# Reading a nanobody's grip on CutA, side chain by side chain

The surface we are looking at is a mixed one. The binder covers a patch where proline and leucine sit among histidine, acidic side chains and a few lysines, so grease, charge and exposed backbone are all on offer. The target is CutA, the divalent-cation tolerance protein, here from Calditrichota. The binder is a nanobody, a single antibody domain that reaches out with three loops. Everything here, structures and outcomes alike, is a model's computed opinion of the interface; nothing has been measured at the bench.

Target, CutA: MQALLVYSTFPDEKSAREAARILLDKHLAACCTVTPGVRSLYHWQGKVENSEEILLTIKSALSCYPHLEDLLQKHHPYEVPEIIAHKIDLLSESYARWIESIVSEACP

Starting nanobody, our first template: EVQLVESGGGLVQAGGSLRLSCVASGISFFAEMNAWYRQPPGNERDWVATITDDSTSYADSVKGRFTVSRDNAKNTLYLQMNSLEPEDTATYYCWDVEYRIWGQGTLVTVSS

Computed backbone of the complex, before any changes:
Amino acid sequence: MQALLVYSTFPDEKSAREAARILLDKHLAACCTVTPGVRSLYHWQGKVENSEEILLTIKSALSCYPHLEDLLQKHHPYEVPEIIAHKIDLLSESYARWIESIVSEACP
Amino acid sequence: EVQLVESGGGLVQAGGSLRLSCVASGISFFAEMNAWYRQPPGNERDWVATITDDSTSYADSVKGRFTVSRDNAKNTLYLQMNSLEPEDTATYYCWDVEYRIWGQGTLVTVSS
């Protein structure tokens, strides 16, 4: 199992929590962390925007990623949401086994 | 009863190609997500490829050589395997996330 860390930013906590619930209910994520108070500066339609956002941090596995991304896109309030991922090269053995125990229902 | 049945395995020389099929029965169509896994002799089952309505993804070891596709009207999942290597020798299984079921597997043997 290749563990995966996924990030996505949301306009409000309610939408971030709703997306997290969907992923957790489908066992496509072992853990979702909701971080408020994030400031995003980004190019949009020829301007640099400055927005307060919510960061959703997702712990999952590479084999789940296509389905995870699809659901995240479908349930995201933005038309072009930030969804990016890193392979987790190093994590504790016990934490890796826990992630696998959760996501293996959807992504064995 | 819902069943998945893999076919298309066999003996092939390195550099060759095979196309695997997985036919679902007992339902009208596949679920949101399907995947191919493989179990090399004496080893754990490994993820190969995943398909949804909108995207596909592949394990690094098969990227550029394997293509997953499906025909929902025929309840069939496909794996096109090109440029086969001896390391691709395994029993290949299809997986359905909605029903959380495996097929019986189809053996692919790649000789050098």

Numbering simply runs along each chain as shown.

On the target, the helical stretch from Leu62 to Asp70 forms the center, with Pro66 at its heart. Lys26 and Glu105 lie in other helices, Lys87 is in a strand, and the chain ends at Pro108. In the starting model, the binder's first loop brings Glu32 and Met33 to the target's His67. Its second loop, residues 50 to 57, rests on Pro66. Its third loop brings Trp95, Val97 and Arg100 to Glu105, Ala106 and Pro108. Framework residues help too: Asp60 forms a salt bridge with the target's Lys87.

## The third loop, beside Glu105

Take R100Y. The binder's Arg100 packs against the target's Glu105 and forms a salt bridge with it. R100Y, when placed in the template, is predicted to shift binding to the target unfavorably, so the template stays. The model cannot settle on a position for Tyr100. A likely reason is charge: tyrosine is neutral and cannot replace a salt bridge to an acid.

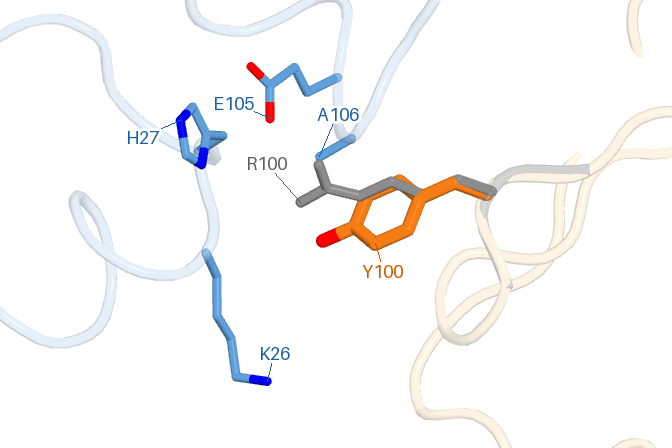
R100Y laid onto the earlier design's pose, with the old side chain gray, the new one orange, and the target's Lys26, His27, Glu105 and Ala106 blue. Only one of the repeated predictions is pictured each time, with dashes for its possible hydrogen bonds; a bond that most other predictions lack is treated as absent in the text.

## The second loop, over Pro66

The next variant is S55Y. Ser55 of the binder only grazes the target's Pro66. Against the target, the S55Y form is predicted to perform worse than the template, which we keep. Tyr55 has no dependable modelled placement. Perhaps its bulk is hard to fit here, though without a pose that remains a guess.

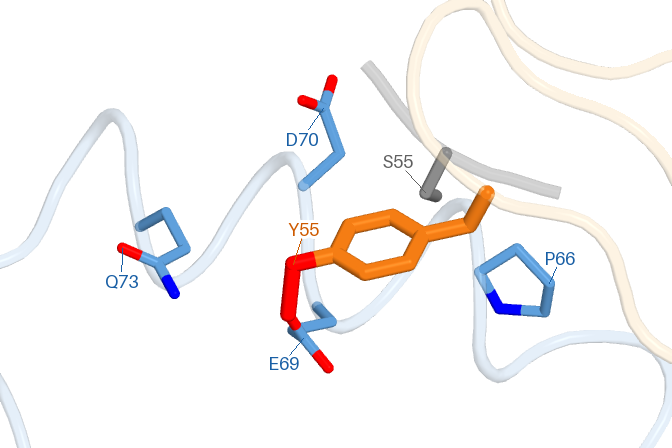
S55Y, drawn with the target's Pro66, Glu69, Asp70 and Gln73.

Now T50N, at the start of the same loop, where the binder's Thr50 packs against Pro66. The complex formed by the target and the binder bearing T50N is likely looser than with the template, and the substitution is dropped. Asn50 has no reliable position either. Asparagine's more polar side chain may simply suit a proline neighbor less well.

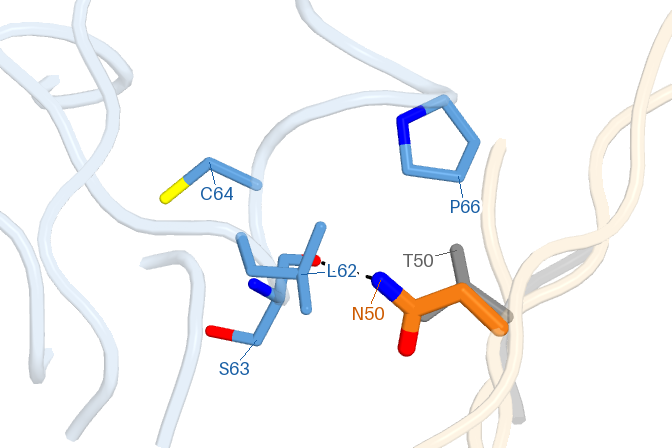
T50N, drawn with the target's Leu62, Ser63, Cys64 and Pro66.

Two positions along is T52S. The binder's Thr52 touches both Pro66 and His67 of the target. T52S, when placed in the template, is predicted to shift binding favorably, and by a wide margin, so it becomes part of the new template. Ser52 keeps Pro66 but gives up His67, and Glu32 and Met33 lose contacts with His67 as well. In return, the binder's Asp53 forms a salt bridge with the target's Lys74, and Ser55 now packs on Pro66. The smaller side chain may let its neighbors settle better.

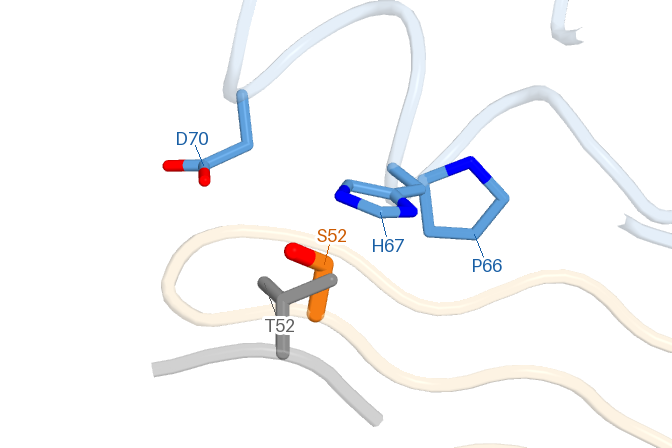
T52S, drawn with the target's Pro66, His67 and Asp70.

Consider S57H. In this template, the binder's Ser57 packs on the target's Leu62 and Pro66 and hydrogen-bonds to the backbone of Leu62. Against the target, the S57H form is predicted to perform far worse than the template, which is retained. The modelled pose shifts: His57 meets Tyr65 and Pro66, while Thr50 loses its hydrogen bond to the backbone of Ser63. Histidine is much larger than serine, and that size may be what displaces the loop.

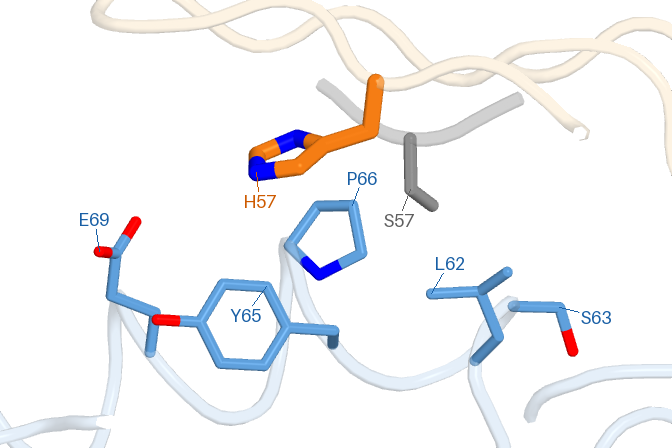
S57H, drawn with the target's Leu62, Ser63, Tyr65, Pro66 and Glu69.

## All three loops at once

Here is a triple variant, F29L+T50S+R100K. The binder's Phe29 has no lasting target contact. Thr50 packs on Pro66 and hydrogen-bonds to the backbone of Ser63. Arg100 has its salt bridge and packing with Glu105, plus a hydrogen bond to the backbone of Lys26. The complex formed by the target and the binder bearing F29L+T50S+R100K is likely tighter than with the template, and all three substitutions are carried forward. Ser50 keeps both of its contacts, while Lys100 keeps only the packing on Glu105. Elsewhere, the binder's Glu32 gains a salt bridge with the target's Lys26. Less competition from position 100 for that lysine is one possible reason, but the gain cannot yet be assigned to any one substitution.

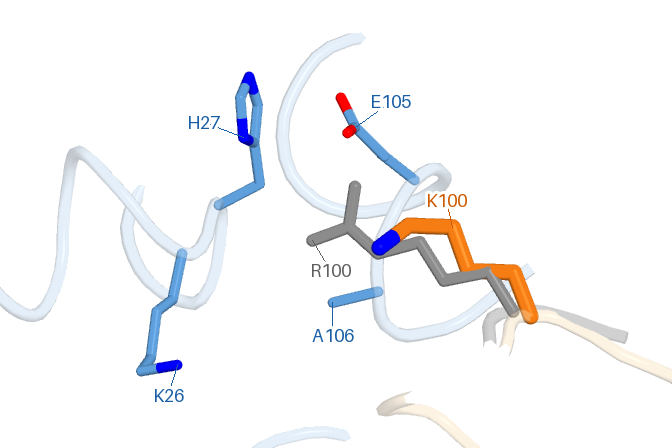
R100K, drawn with the target's Lys26, His27, Glu105 and Ala106.

Another triple: D53W+S55Y+K100L. The binder's Asp53 pairs with Lys74 but sits near the like-charged Asp70, Ser55 packs on Pro66 and hydrogen-bonds to Glu69, and Lys100 packs on Glu105. D53W+S55Y+K100L, when placed in the template, is predicted to shift binding strongly in the unfavorable direction; the template stands. Trp53 makes only slight contact with Pro66 and Asp70, and Tyr55 and Leu100 hold nothing steadily. Losing two charged side chains may contribute, but the three effects cannot be separated.

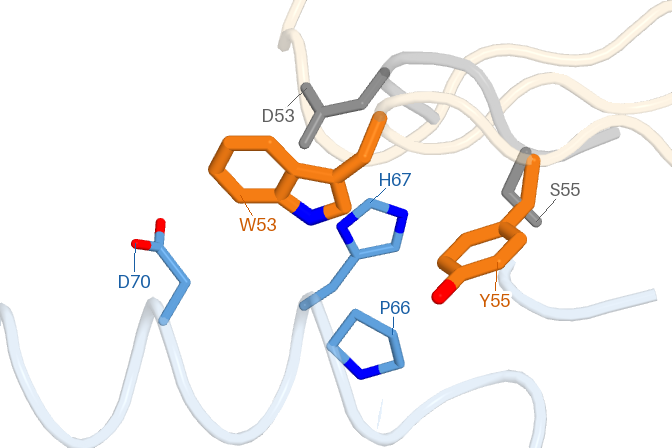
S55Y and D53W, with the old binder laid onto the new pose, beside the target's Pro66, His67 and Asp70.

## The middle of the second loop, near Glu69 and Asp70

With S55W, position 55 is tested alone again. The binder's Ser55 still has its packing on Pro66 and its hydrogen bond to Glu69. Against the target, the S55W form is predicted to perform far worse than the template, so Ser55 remains. The model has no firm placement for Trp55. As with tyrosine alone at this position, a large aromatic group probably asks for more room than serine does.

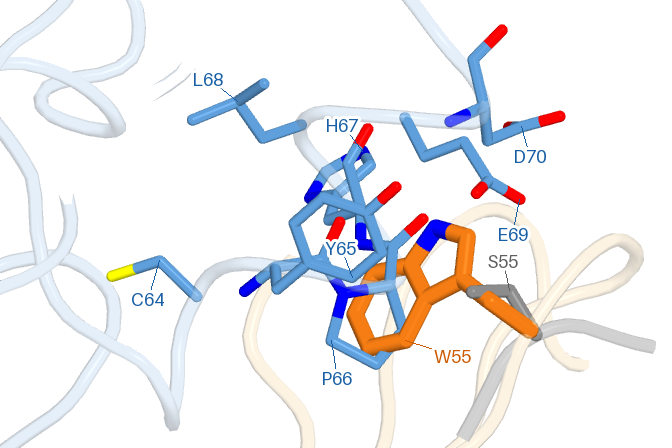
S55W laid onto the earlier design's pose, with the target's Cys64, Tyr65, Pro66, His67, Leu68, Glu69 and Asp70.

S57H comes back, now in the newer template. Ser57 still packs on Leu62 and Pro66 and bonds to the backbone of Leu62. The complex formed by the target and the binder bearing S57H is likely much looser than with the template, which is unchanged. His57 gains Tyr65 and a hydrogen bond to Glu69, but the pose shifts again. Glu32 loses Lys26, and Ser50 loses the backbone of Ser63. The new polar contact probably does not repay those losses.

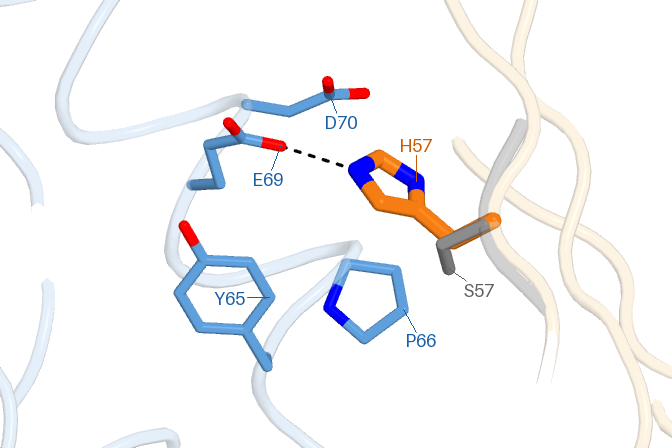
S57H, with the old binder laid onto the new pose, beside the target's Tyr65, Pro66, Glu69 and Asp70.

S50T puts threonine back at position 50, where the binder's Ser50 packs on Pro66 and bonds to the backbone of Ser63. S50T, when placed in the template, is predicted to shift binding unfavorably, and Ser50 stays. Thr50 makes the very same direct contacts. The difference lies nearby: Met33 loses Cys64 and Pro66 and picks up Cys107. Threonine's extra bulk may disturb that neighbor. This also suggests that serine at 50 contributed to the earlier triple's gain.

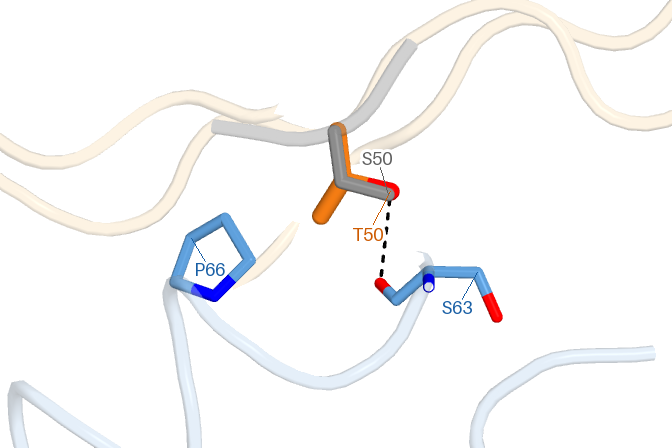
S50T, drawn with the target's Ser63 and Pro66.

On to D54V. In this template, the binder's Asp54 has no stable target contact, though acidic residues lie nearby. Against the target, the D54V form is predicted to perform better than the template, and Val54 is carried forward. It packs on Glu69 and Asp70. Ser52 gains a hydrogen bond to the backbone of Pro66, and Glu32 trades its salt bridge with Lys26 for a hydrogen bond to His67. Removing a negative charge from an acidic neighborhood is a reasonable explanation.

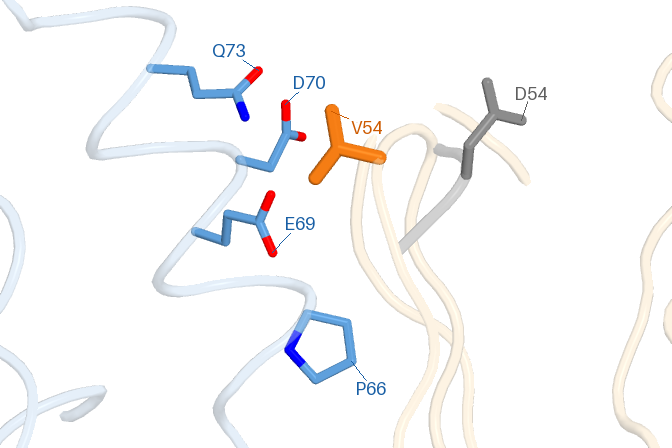
D54V, drawn with the target's Pro66, Glu69, Asp70 and Gln73.

## From Leu62 across to the chain end

The variant S57H+Y58W+W95Y spans two loops. The binder's Ser57 has its Leu62 and Pro66 contacts, Tyr58 merely brushes Leu62, and Trp95 packs on Pro108 and hydrogen-bonds to the backbone of Ala106. The complex formed by the target and the binder bearing S57H+Y58W+W95Y is likely far looser than with the template, which we keep. His57 again moves to Tyr65, Pro66 and Glu69, Trp58 finds no lasting partner, and Tyr95 keeps Pro108 but loses Ala106. The shifted pose resembles what histidine at 57 gives alone, so that substitution probably matters, without ruling out the others.

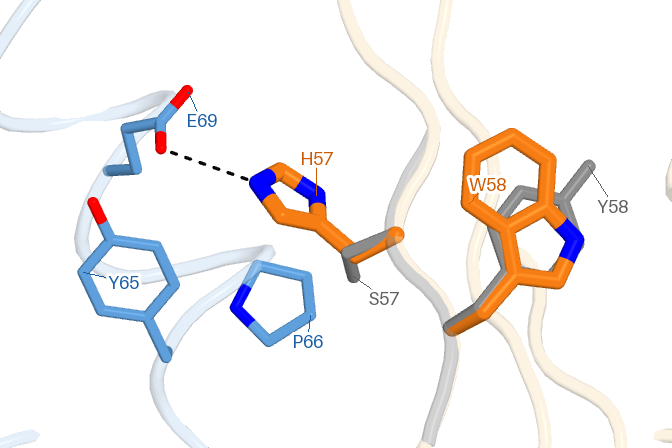
S57H and Y58W, with the old binder laid onto the new pose, beside the target's Tyr65, Pro66 and Glu69.

M33I+S55T+S57Y changes three contacting residues. The binder's Met33 packs on Cys64, Pro66 and His67, Ser55 hydrogen-bonds to Glu69, and Ser57 holds Leu62 and Pro66. M33I+S55T+S57Y, when placed in the template, is predicted to shift binding unfavorably, and none of it is kept. Ile33 loses its steady contacts. Thr55 packs on Tyr65 and Pro66 without the bond to Glu69, and Tyr57 keeps its packing but not the bond to Leu62's backbone. New salt bridges to Lys26 and Lys74 apparently do not compensate.

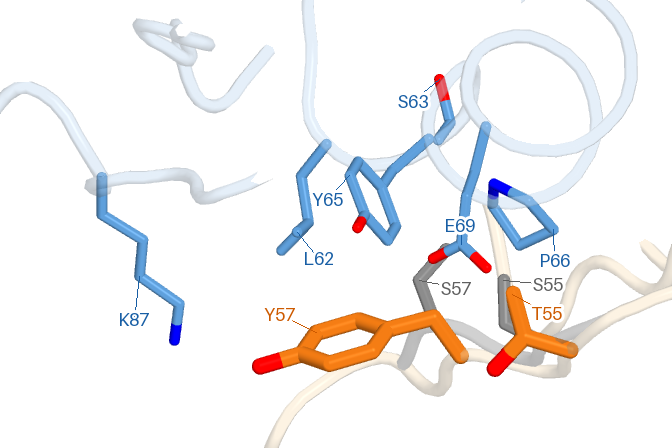
S57Y and S55T, drawn with the target's Leu62, Ser63, Tyr65, Pro66, Glu69 and Lys87.

S50Y returns to the binder's Ser50, with its packing on Pro66 and its bond to Ser63's backbone. Against the target, the S50Y form is predicted to perform far worse than the template, so serine remains. Tyr50 cannot be placed with any confidence. Its size is the likely problem, given that even threonine is disfavored here.

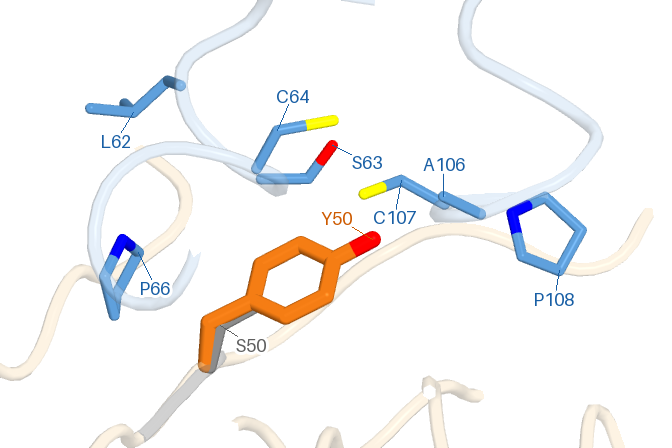
S50Y laid onto the earlier design's pose, with the target's Leu62, Ser63, Cys64, Pro66, Ala106, Cys107 and Pro108.

## His67 and its surroundings

E32Q+S52L+V97I touches all three loops. The binder's Glu32 packs on and hydrogen-bonds to His67, Ser52 packs on Pro66 and bonds to its backbone, and Val97 packs on His67 and Ala106. The complex formed by the target and the binder bearing E32Q+S52L+V97I is likely much looser than with the template, which holds. Gln32 loses His67. Leu52 spreads over Pro66, His67 and Asp70 but cannot hydrogen-bond through its side chain, and Val54 loses Glu69 and Asp70. Ile97 keeps both of Val97's contacts, so those offer no explanation.

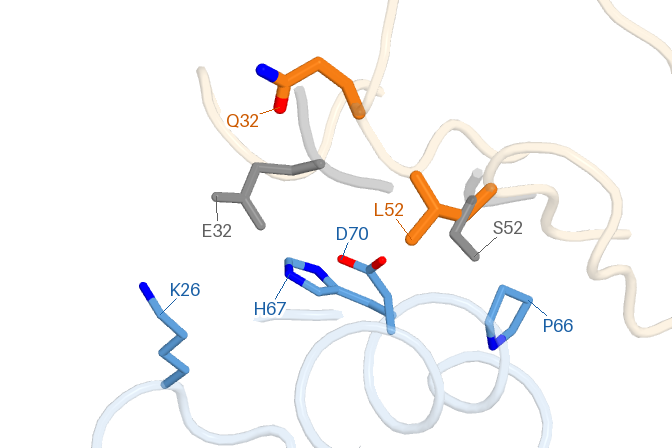
S52L and E32Q, drawn with the target's Lys26, Pro66, His67 and Asp70.

In E32T+S50A+S57K, the binder's Glu32 again starts on His67, Ser50 on Pro66 and Ser63's backbone, and Ser57 on Leu62 and Pro66. E32T+S50A+S57K, when placed in the template, is predicted to shift binding very unfavorably, and the template is untouched. None of the three new side chains has a trustworthy position. Alanine cannot make serine's side-chain hydrogen bond, which may be part of the loss, but the shares are unknown.

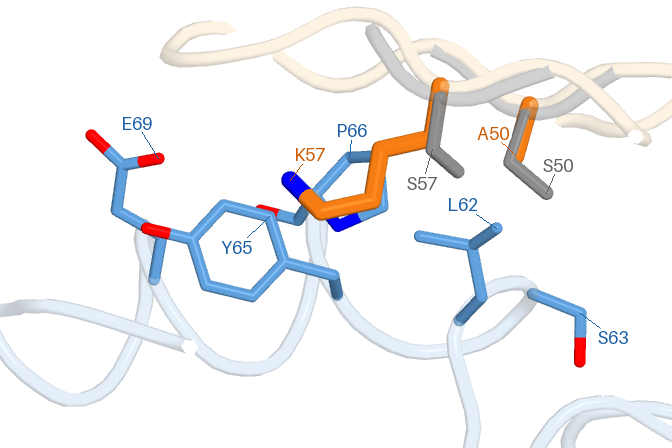
S57K and S50A laid onto the earlier design's pose, with the target's Leu62, Ser63, Tyr65, Pro66 and Glu69.

## The second loop's acidic edge

S55D swaps the binder's Ser55, which hydrogen-bonds to the target's Glu69, for an acid. Against the target, the S55D form is predicted to perform on a par with the template, and Ser55 is retained. Asp55 packs on Pro66 and Glu69 but puts like charges side by side. Extra packing and repulsion may roughly cancel.

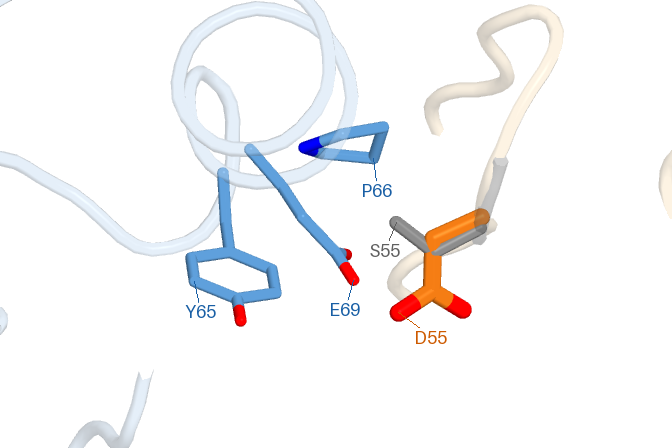
S55D, drawn with the target's Tyr65, Pro66 and Glu69.

Finally, V54T+S57I+K100R. The binder's Val54 packs on Glu69 and Asp70, Ser57 has its usual hold on Leu62 and Pro66, and Lys100 packs on Glu105. The complex formed by the target and the binder bearing V54T+S57I+K100R is likely looser than with the template, so all three are set aside. Thr54 bonds to Glu69, and Arg100 regains its salt bridge with Glu105. Ile57 still packs but loses the bond to Leu62's backbone, a plausible cost that the added polar contacts may not cover.

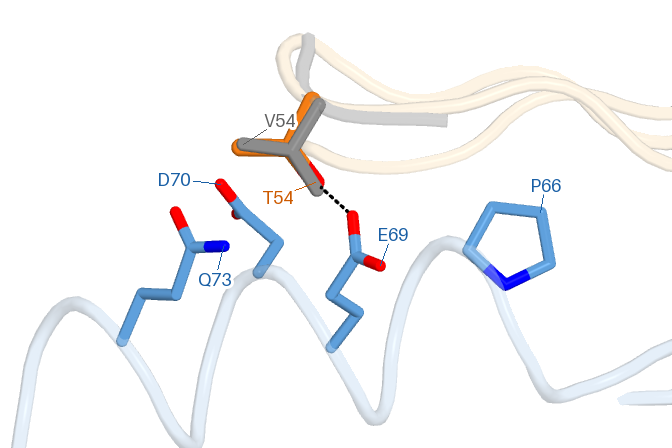
V54T, drawn with the target's Pro66, Glu69, Asp70 and Gln73.

The overall best is therefore the template containing F29L+T50S+T52S+D54V+R100K, predicted to bind far better than the starting nanobody.

Best design: EVQLVESGGGLVQAGGSLRLSCVASGISLFAEMNAWYRQPPGNERDWVASISDVSTSYADSVKGRFTVSRDNAKNTLYLQMNSLEPEDTATYYCWDVEYKIWGQGTLVTVSS

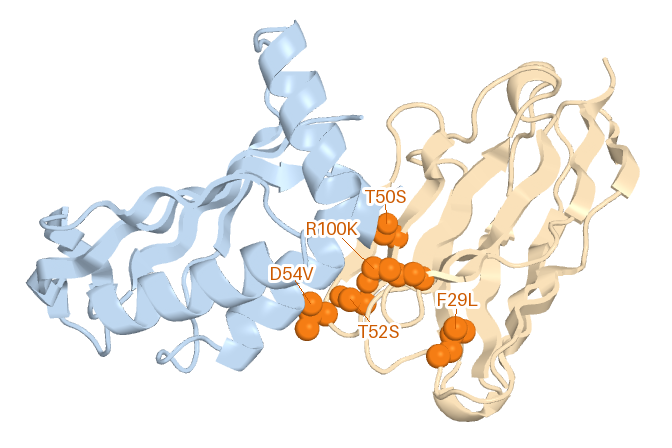
The whole final complex, with the target pale blue, the binder pale orange, and the side chains that differ from the start shown as orange spheres.

## What this surface wants from a binder

The predictions favor a compact second loop over Pro66. Position 50 wants serine: threonine, asparagine and tyrosine each do worse alone. Position 52 also favors serine over threonine, while leucine is discouraged only as part of a triple. At 57, serine packs and reaches Leu62's backbone; histidine alone is strongly disfavored, and tyrosine, isoleucine and lysine appear only in losing combinations.

Near Glu69 and Asp70, the predictions favor neutral valine over aspartate at 54. Position 55 accepts serine or aspartate about equally, but bulky aromatics there are best avoided.

Around this core, Glu32 and Met33 serve His67, Trp95 holds Ala106 and Pro108, and a long, positively charged side chain suits position 100 beside Glu105. Tyrosine does worse there, but lysine against arginine was never tested alone. Replacements at 32, 33 and 95 were tried only in groups, so keeping those residues is sensible rather than proven. Asp60, facing Lys87, was never varied. The broader lesson is that gaining a contact is not enough: the predictions favor small side chains that keep the whole loop in place.